A lysine on a helix of the ABM domain-containing protein sat at the centre of the site, surrounded by the loops of a nanobody. Its charged tip offered a polar partner, while its hydrocarbon stem adjoined a patch of leucine and isoleucine side chains. All structures and binding effects described here were computed, not measured.

Target sequence: MKIAFGLITKFKAHPGNRKALVNILLEAATGLDKYNACIQYVVSVNEDDPDTVIVTEVWTDSGHHKASLDNEEVKAVIERAKPLIASIEKSVSMDVVGGKGL

Starting nanobody: QVQLQESGGGLVQAGGSLRLSCAASGRGSEMNNPGWFRKAPGKEREFVAAIGPSDDDQYYADSVKGRFAFSRDNAKNTVYLQMNSLKPEDTAVYYCVAIDDYYDSDGHMTLERYWGQGTQVTVSS

Predicted structure:
């Protein structure tokens, strides 16, 4: 039984530029504080993989996530992030079936 | 489709300077998220520089920071890479790139890169 839409994206930043990418993505997260359909937007790094940034998202449904991509503030963040992204290593959409914090 | 054309490469002595140019042409497209990469023999293509939507948002590889400067002229749909204090290690083919994005029906982001033909920079010791 699905209760939400999940998305995990693994970005690889250009070497030496991971921190700049993280800062931009955290600005996106702050902008989402007022967007009730976004349940979680978490930016994570791993010391053993110095170029990788992982974003974990939970939305009430995929429709609200898709609609957010048309938002001008979201588009502006994407435009700022793109120059720093070397590759998108993995992207997984998920049916969220429950969990703590939901 | 957007076509990218680099120019300004050549042979220069160590300590010298060169300015690379990259002009975009084709149907009305601006040069989205422009950047510079380079490829030296026996090495993988590496990131050199990029500029965000604001000219103040400039990013560089550590090996070129403080020596290279990215700029653009939106009226000419052209970007530049000013390369100062050149070293033999900077010898490479330099590529201009532009980046488009799109999302599929599952919400996954895809980046597409459009590359120029490259311009050779050779720095003699």
């Amino acid at each position: 039984m699905k209760i939400a839409f999940g998305l995990i994206t693994k970005f690889k930043a250009h070497p030496g530029n991971r921190k700049a990418l993280v800062n931009i993505l955290l600005e996106a997260a702050t902008g989402l504080d007022k967007y009730n359909a976004c349940i979680q937007y978490v930016v994570s790094v791993n010391e053993d993989d110095p170029d990788t940034v992982i974003v974990t998202e939970v939305w009430t449904d995929s429709g609200h996530h898709k609609a957010s991509l048309d938002n001008e503030e979201v588009k502006a963040v994407i435009e700022r992030a793109k120059p720093l992204i070397a590759s998108i290593e993995k992207s997984v959409s998920m049916d969220v079936v429950g969990g703590k914090g939901l | 489709q957007v076509q990218l054309q680099e120019s300004g490469g050549g042979l220069v002595q160590a300590g010298g300077s060169l300015r690379l140019s990259c002009a975009a042409s084709g149907r009305g497209s601006e040069m989205n998220n422009p950047g510079w990469f380079r490829k030296a023999p026996g090495k993988e293509r590496e990131f050199v520089a990029a500029i965000g939507p604001s000219d103040d948002d400039q990013y560089y590889a550590d090996s070129v920071k403080g020596r290279f400067a990215f700029s653009r002229d939106n009226a000419k749909n052209t970007v530049y890479l000013q390369m100062n204090s050149l070293k033999p290690e900077d010898t490479a083919v330099y590529y201009c790139v532009a980046i488009d994005d799109y999302y599929d029906s599952d919400g996954h982001m895809t980046l597409e890169r459009y590359w120029g033909q490259g311009t050779q920079v050779t720095v003699s010791s």

Numbering is sequential along each chain and follows no antibody scheme. In the starting model, that lysine, target K82, met binder N33 from CDR1 and I99, D101, M109 and L111 from CDR3. CDR2 lay against the same helix, and the binder's framework covered target H14. Each design was made from the reference, the best binder so far, and compared with it.

Design 1 replaced N with Y at position 33 in CDR1, and S with Q at 105 and R with M at 113 in CDR3. Following these replacements, the binder was predicted to bind more weakly. Binder Y33 kept a hydrogen bond to target E79 but lost those to the E79 backbone and K82. Binder M113 rested against target A86, unable to make arginine's hydrogen bonds to the backbone of I85 and A86. Position 105 had no stable contact either way, so the lost bonds were the likelier cause.

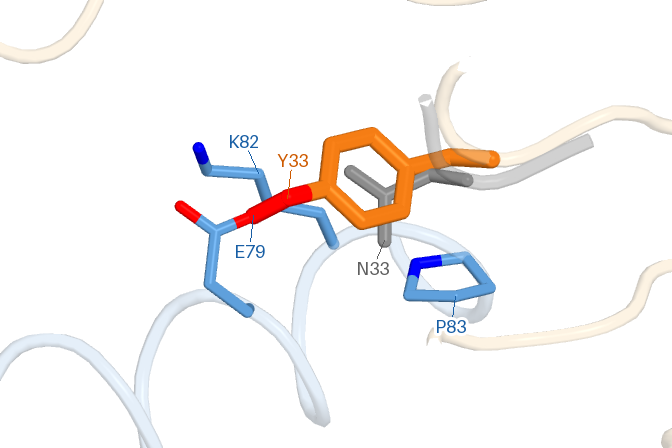
N to Y at position 33 beside target E79, K82 and P83, with the old side chain gray, the new one orange and target residues blue. These views use one predicted model apiece and draw its polar contacts as dashes; the text goes by what most predictions agree on, which may be fewer bonds.

Design 2 carried Y to R at position 103 and L to G at 111, both in CDR3. Predicted affinity worsened sharply. Binder Y103 had lain against target L69 and I78, and binder L111 against target K82, I85 and I88. The variant could not be placed reliably, but adding a charge and removing a side chain probably both suited this greasy surface poorly.

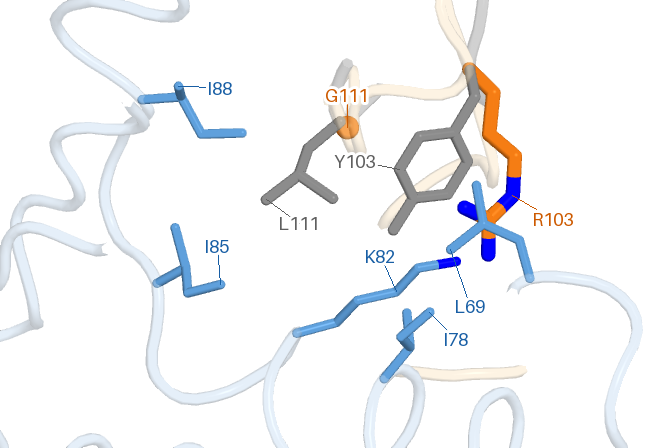
Y to R at position 103 and L to G at 111, with target L69, I78, K82, I85 and I88.

With N to S at position 33 and R to L at 113, design 3 left the reference as by far the better predicted binder. Its binding geometry was uncertain. Serine may have been too short to reach target E79 and K82, and a leucine side chain cannot hydrogen-bond to the target backbone.

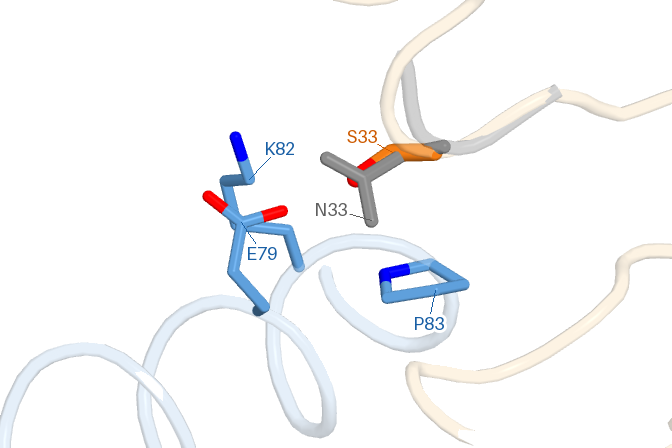
N to S at position 33, laid onto the earlier design's pose, with target E79, K82 and P83.

After I to A at position 99 and T to G at 110 in CDR3, design 4 was expected to hold on about as tightly as the reference. Binder A99 lost isoleucine's packing and backbone hydrogen bond with target K82, while position 110 still only grazed target I88. Gains elsewhere, including a hydrogen bond from binder H108 to target S93, may have compensated. Neither replacement was kept.

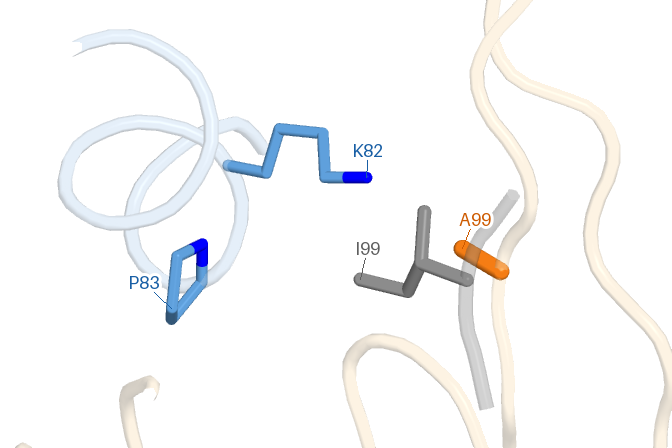
I to A at position 99, with target K82 and P83.

Design 5, with Y to M at position 59 in CDR2 and R to F at 113, performed worse than the reference in the predictions. Binder Y59 had covered target A20 and L84, whereas methionine lay against target R80 and P83. Binder F113 only brushed target I85 and A86. The loss of arginine's hydrogen bonds again accompanied a decline, though its share could not be separated.

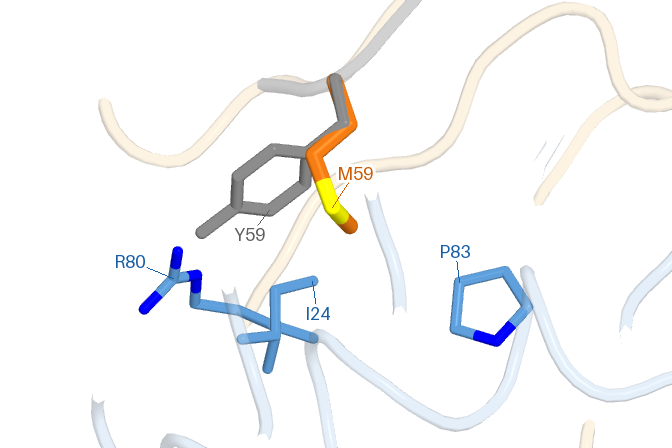
Y to M at position 59, the old binder laid onto the new pose, with target I24, R80 and P83.

For design 6, D to L at position 106 and L to N at 111 in CDR3, the computed outcome was strongly negative for binding. No dependable pose emerged. Binder D106 had only skimmed target F5, L7 and S93, so the more plausible cost was putting a polar amide where leucine had met target I85 and I88.

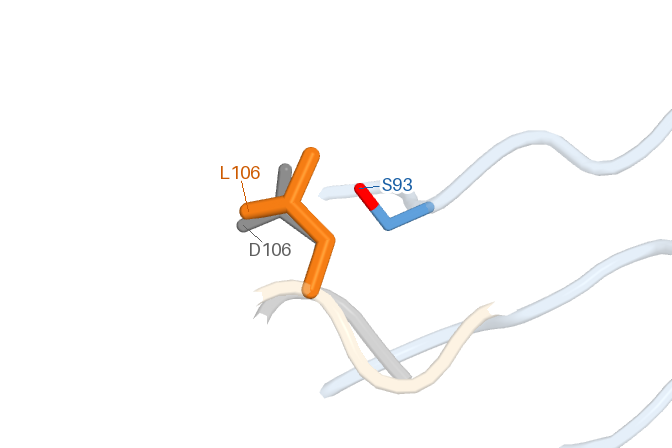
D to L at position 106, with target S93.

Following S to G at position 105 and D to G at 106, design 7 was predicted to bind about as strongly as before. Binder position 105 still had no lasting contact, and 106 stayed at the fringe of target F5, L7 and S93. These side chains appeared to contribute little, and the starting nanobody remained the reference.

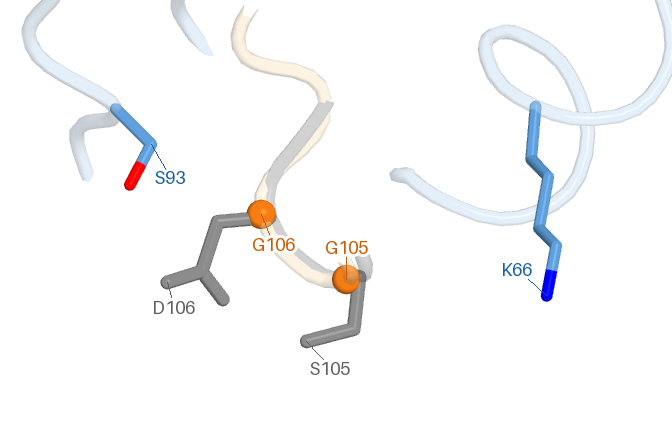
S to G at position 105 and D to G at 106, with target K66 and S93.

Design 8 introduced D to F at position 106 and L to I at 111. Modelled affinity worsened. Binder F106 scarcely reached target F5, while binder I111 kept target I85 and I88 but lost K82. Isoleucine branches closer to the backbone than leucine, so shape may have mattered here as well as hydrophobicity, although the phenylalanine could also have contributed.

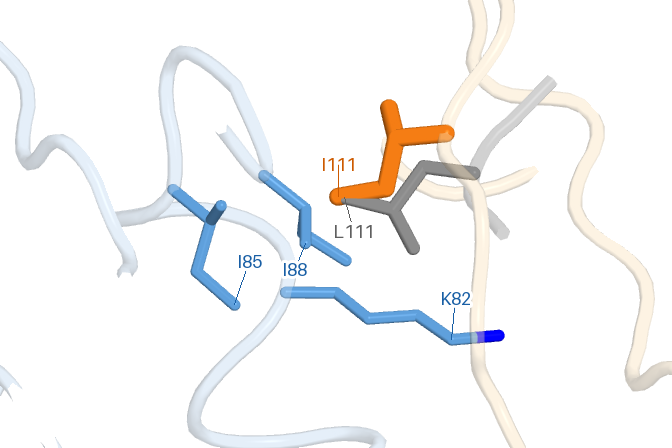
L to I at position 111, with target K82, I85 and I88.

With D to S at position 101 and Y to W at 102 in CDR3, design 9 was predicted to outperform the reference. Binder D101 had formed a salt bridge with target K82 but sat close to the negative charge of target E79. Serine hydrogen-bonded to the lysine and still packed against it, suggesting that relief from repulsion outweighed the lost salt bridge. Position 102 made no stable contact before or after, though an indirect effect remained possible. This design became the reference.

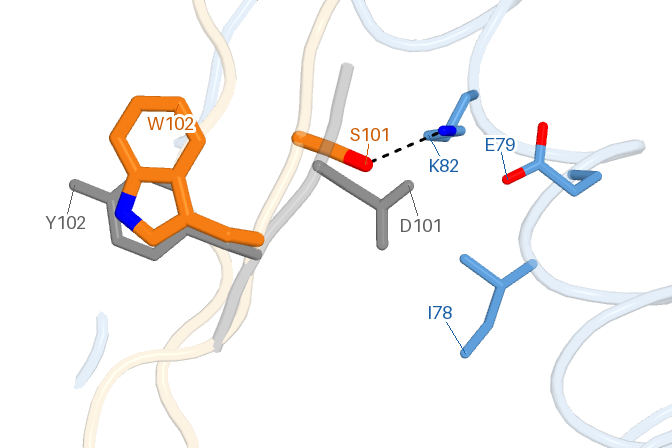
D to S at position 101 and Y to W at 102, with target I78, E79 and K82.

After I to Y at position 99, H to T at 108 and M to Y at 109, all in CDR3, design 10 was expected to hold on far more loosely than the reference. Binder Y99 hydrogen-bonded to the backbone of target K82, and binder Y109 added contacts with target F11 and S91. However, binder T108 lacked histidine's bond to the target S93 backbone, and target K82 lost its bond to binder N33 and its packing with binder L111. This mixed exchange did not readily explain so large a drop.

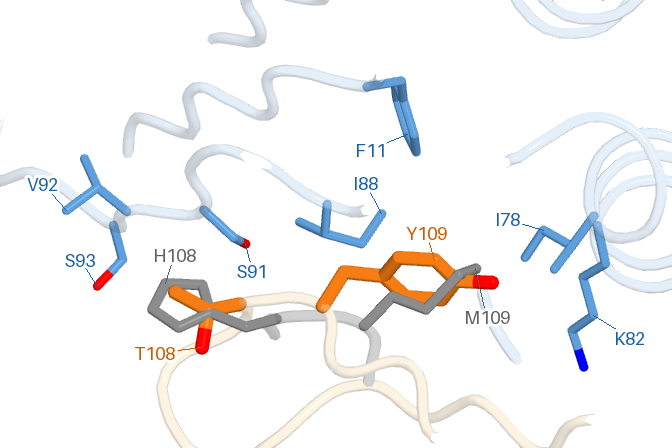
H to T at position 108 and M to Y at 109, with target residues including F11, I88, S91 and S93.

Design 11, with M to L at position 109 and T to Q at 110, performed better than the reference in the predictions. Binder L109 kept methionine's contact with target I88 and also reached I78, which binder Y103 stopped touching. Binder Q110 stayed marginal to target I88. A branched aliphatic side chain plausibly fitted well between the target's isoleucines, but it was not tested alone. Both replacements were carried forward.

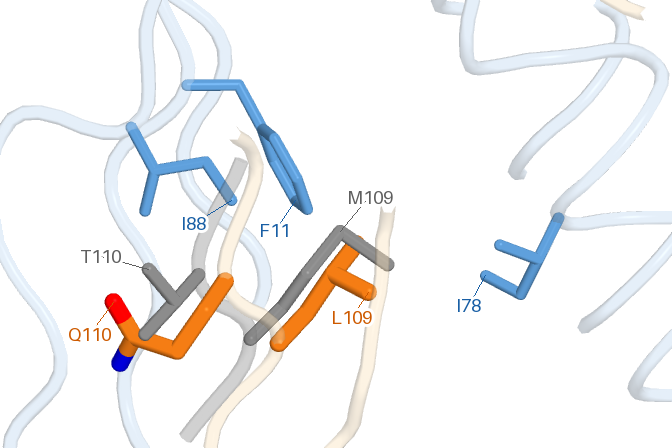
M to L at position 109 and T to Q at 110, with target F11, I78 and I88.

For design 12, P to I at position 34 in CDR1 and P to L at 53 in CDR2, the computed outcome was negative for binding. Binder P53 had rested on target E79 and R80, and leucine retained only E79. Position 34 had no persistent contact in either form. Because proline restricts the backbone, either replacement may also have loosened its loop.

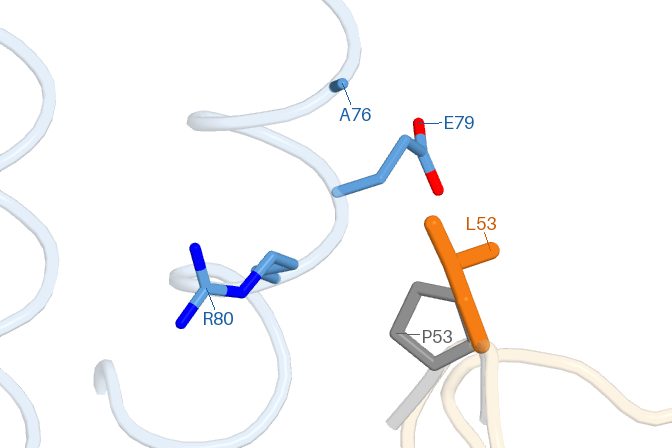
P to L at position 53, with target A76, E79 and R80.

Following D to S at position 55 in CDR2 and Y to F at 103, design 13 was predicted to bind about as strongly as the reference. Binder position 55 made no regular contact. Binder F103 touched target I78 as well as L69, where tyrosine had reached only L69, but the pair brought no clear benefit and the reference stood.

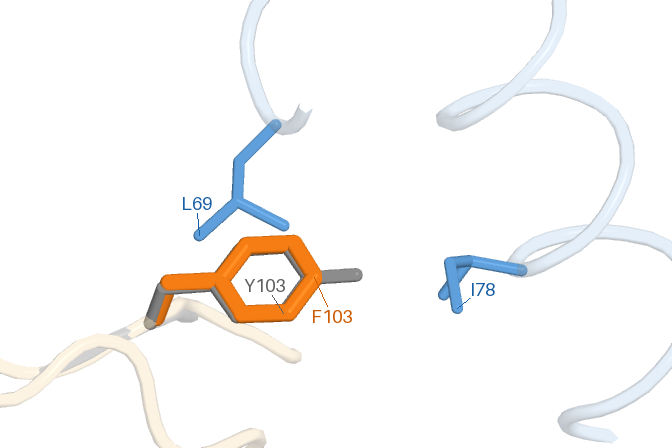
Y to F at position 103, with target L69 and I78.

Design 14 combined N to D at position 33, I to S at 51 in CDR2 and L to V at 111. Predicted affinity fell steeply, and the complex was too uncertain to read new contacts from. Binder N33 had hydrogen-bonded to target E79, which aspartate might repel. Valine would shorten the reach toward target K82, I85 and I88. Binder I51 had hardly met target P83 but may have supported the nanobody's fold.

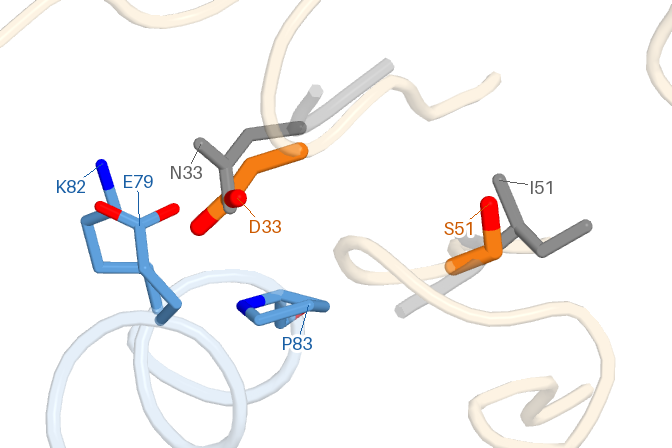
N to D at position 33 and I to S at 51, laid onto the earlier design's pose, with target E79, K82 and P83.

With S to K at position 101 and L to Y at 109, design 15 left the reference as much the stronger predicted binder. It gave no trustworthy pose. Lysine would bring a positive charge to where binder S101 had bonded to target K82, and tyrosine may have been too bulky for leucine's place between target I78 and I88.

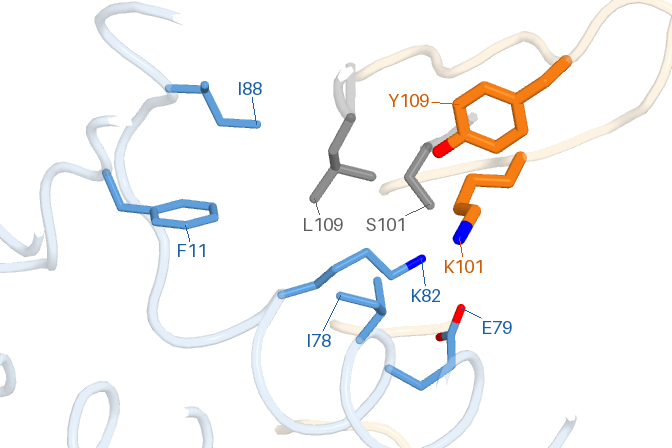
S to K at position 101 and L to Y at 109, laid onto the earlier design's pose, with target F11, I78, E79, K82 and I88.

After M to S at position 31 in CDR1, D to S at 55 and Y to F at 103, design 16 was expected to hold on more tightly than the reference. Binder F103 again met target L69 and I78, and binder I99 regained its backbone hydrogen bond to target K82, while binder N33 and S101 lost contacts. Only the replacement at 31 distinguished this from design 13, so it apparently made the difference in this background. Neither methionine nor serine there made a stable target contact, leaving the reason unclear. All three replacements were kept.

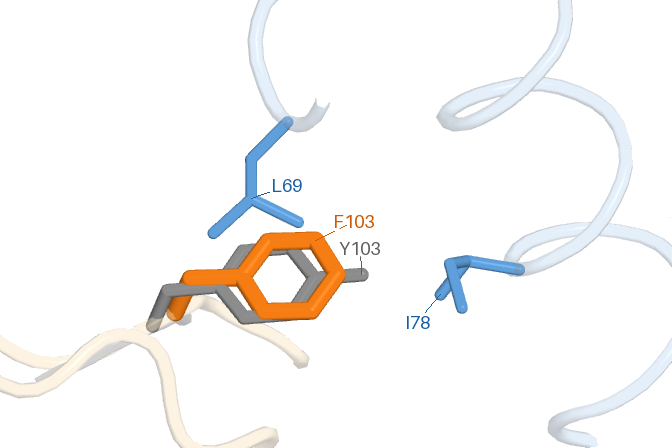
Y to F at position 103, beside target L69 and I78.

Design 16 was the best overall and was predicted to bind far better than the start. It carried the new binder residues S31, S55, S101, W102, F103, L109 and Q110.

Final sequence: QVQLQESGGGLVQAGGSLRLSCAASGRGSESNNPGWFRKAPGKEREFVAAIGPSSDDQYYADSVKGRFAFSRDNAKNTVYLQMNSLKPEDTAVYYCVAIDSWFDSDGHLQLERYWGQGTQVTVSS

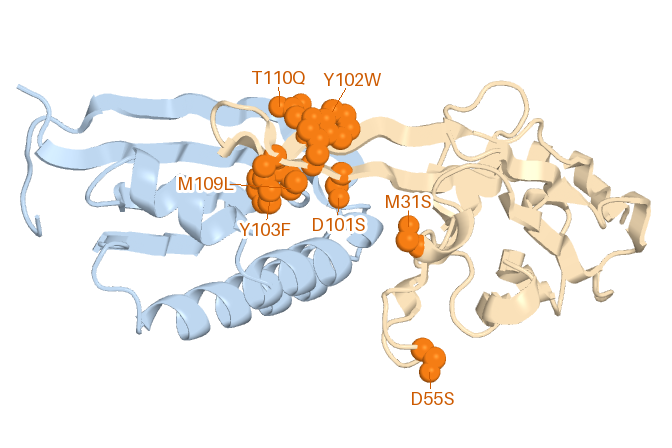
The whole final complex, with the target pale blue, the binder pale orange and side chains that differ from the start as orange spheres.

The predictions favored a hydrophobic CDR3 face: an aromatic ring at binder position 103 against target L69 and I78, leucine at 109 against target I78 and I88, and leucine at 111 against target I85 and I88. Polar contacts bordered it, with binder R113 bonding to the backbone of target I85 and A86, binder H108 to target S93, and the backbones of binder I99, S105 and Y60 to target K82, K66 and N17, respectively. Binder P53 lay on target E79 and R80, binder Y59 on target A20 and L84, and binder F37 and F47 on target H14. At binder position 101, near the opposite charges of target E79 and K82, a small neutral polar side chain fared best.

The models disfavored designs with a charge at binder position 101 or 103, tyrosine at 109, a hydrophobic residue at 113, any tested replacement of N33 or L111, or the loss of both prolines at 34 and 53. Since these replacements all came in combinations, each preference remained an inference from the designs that shared it.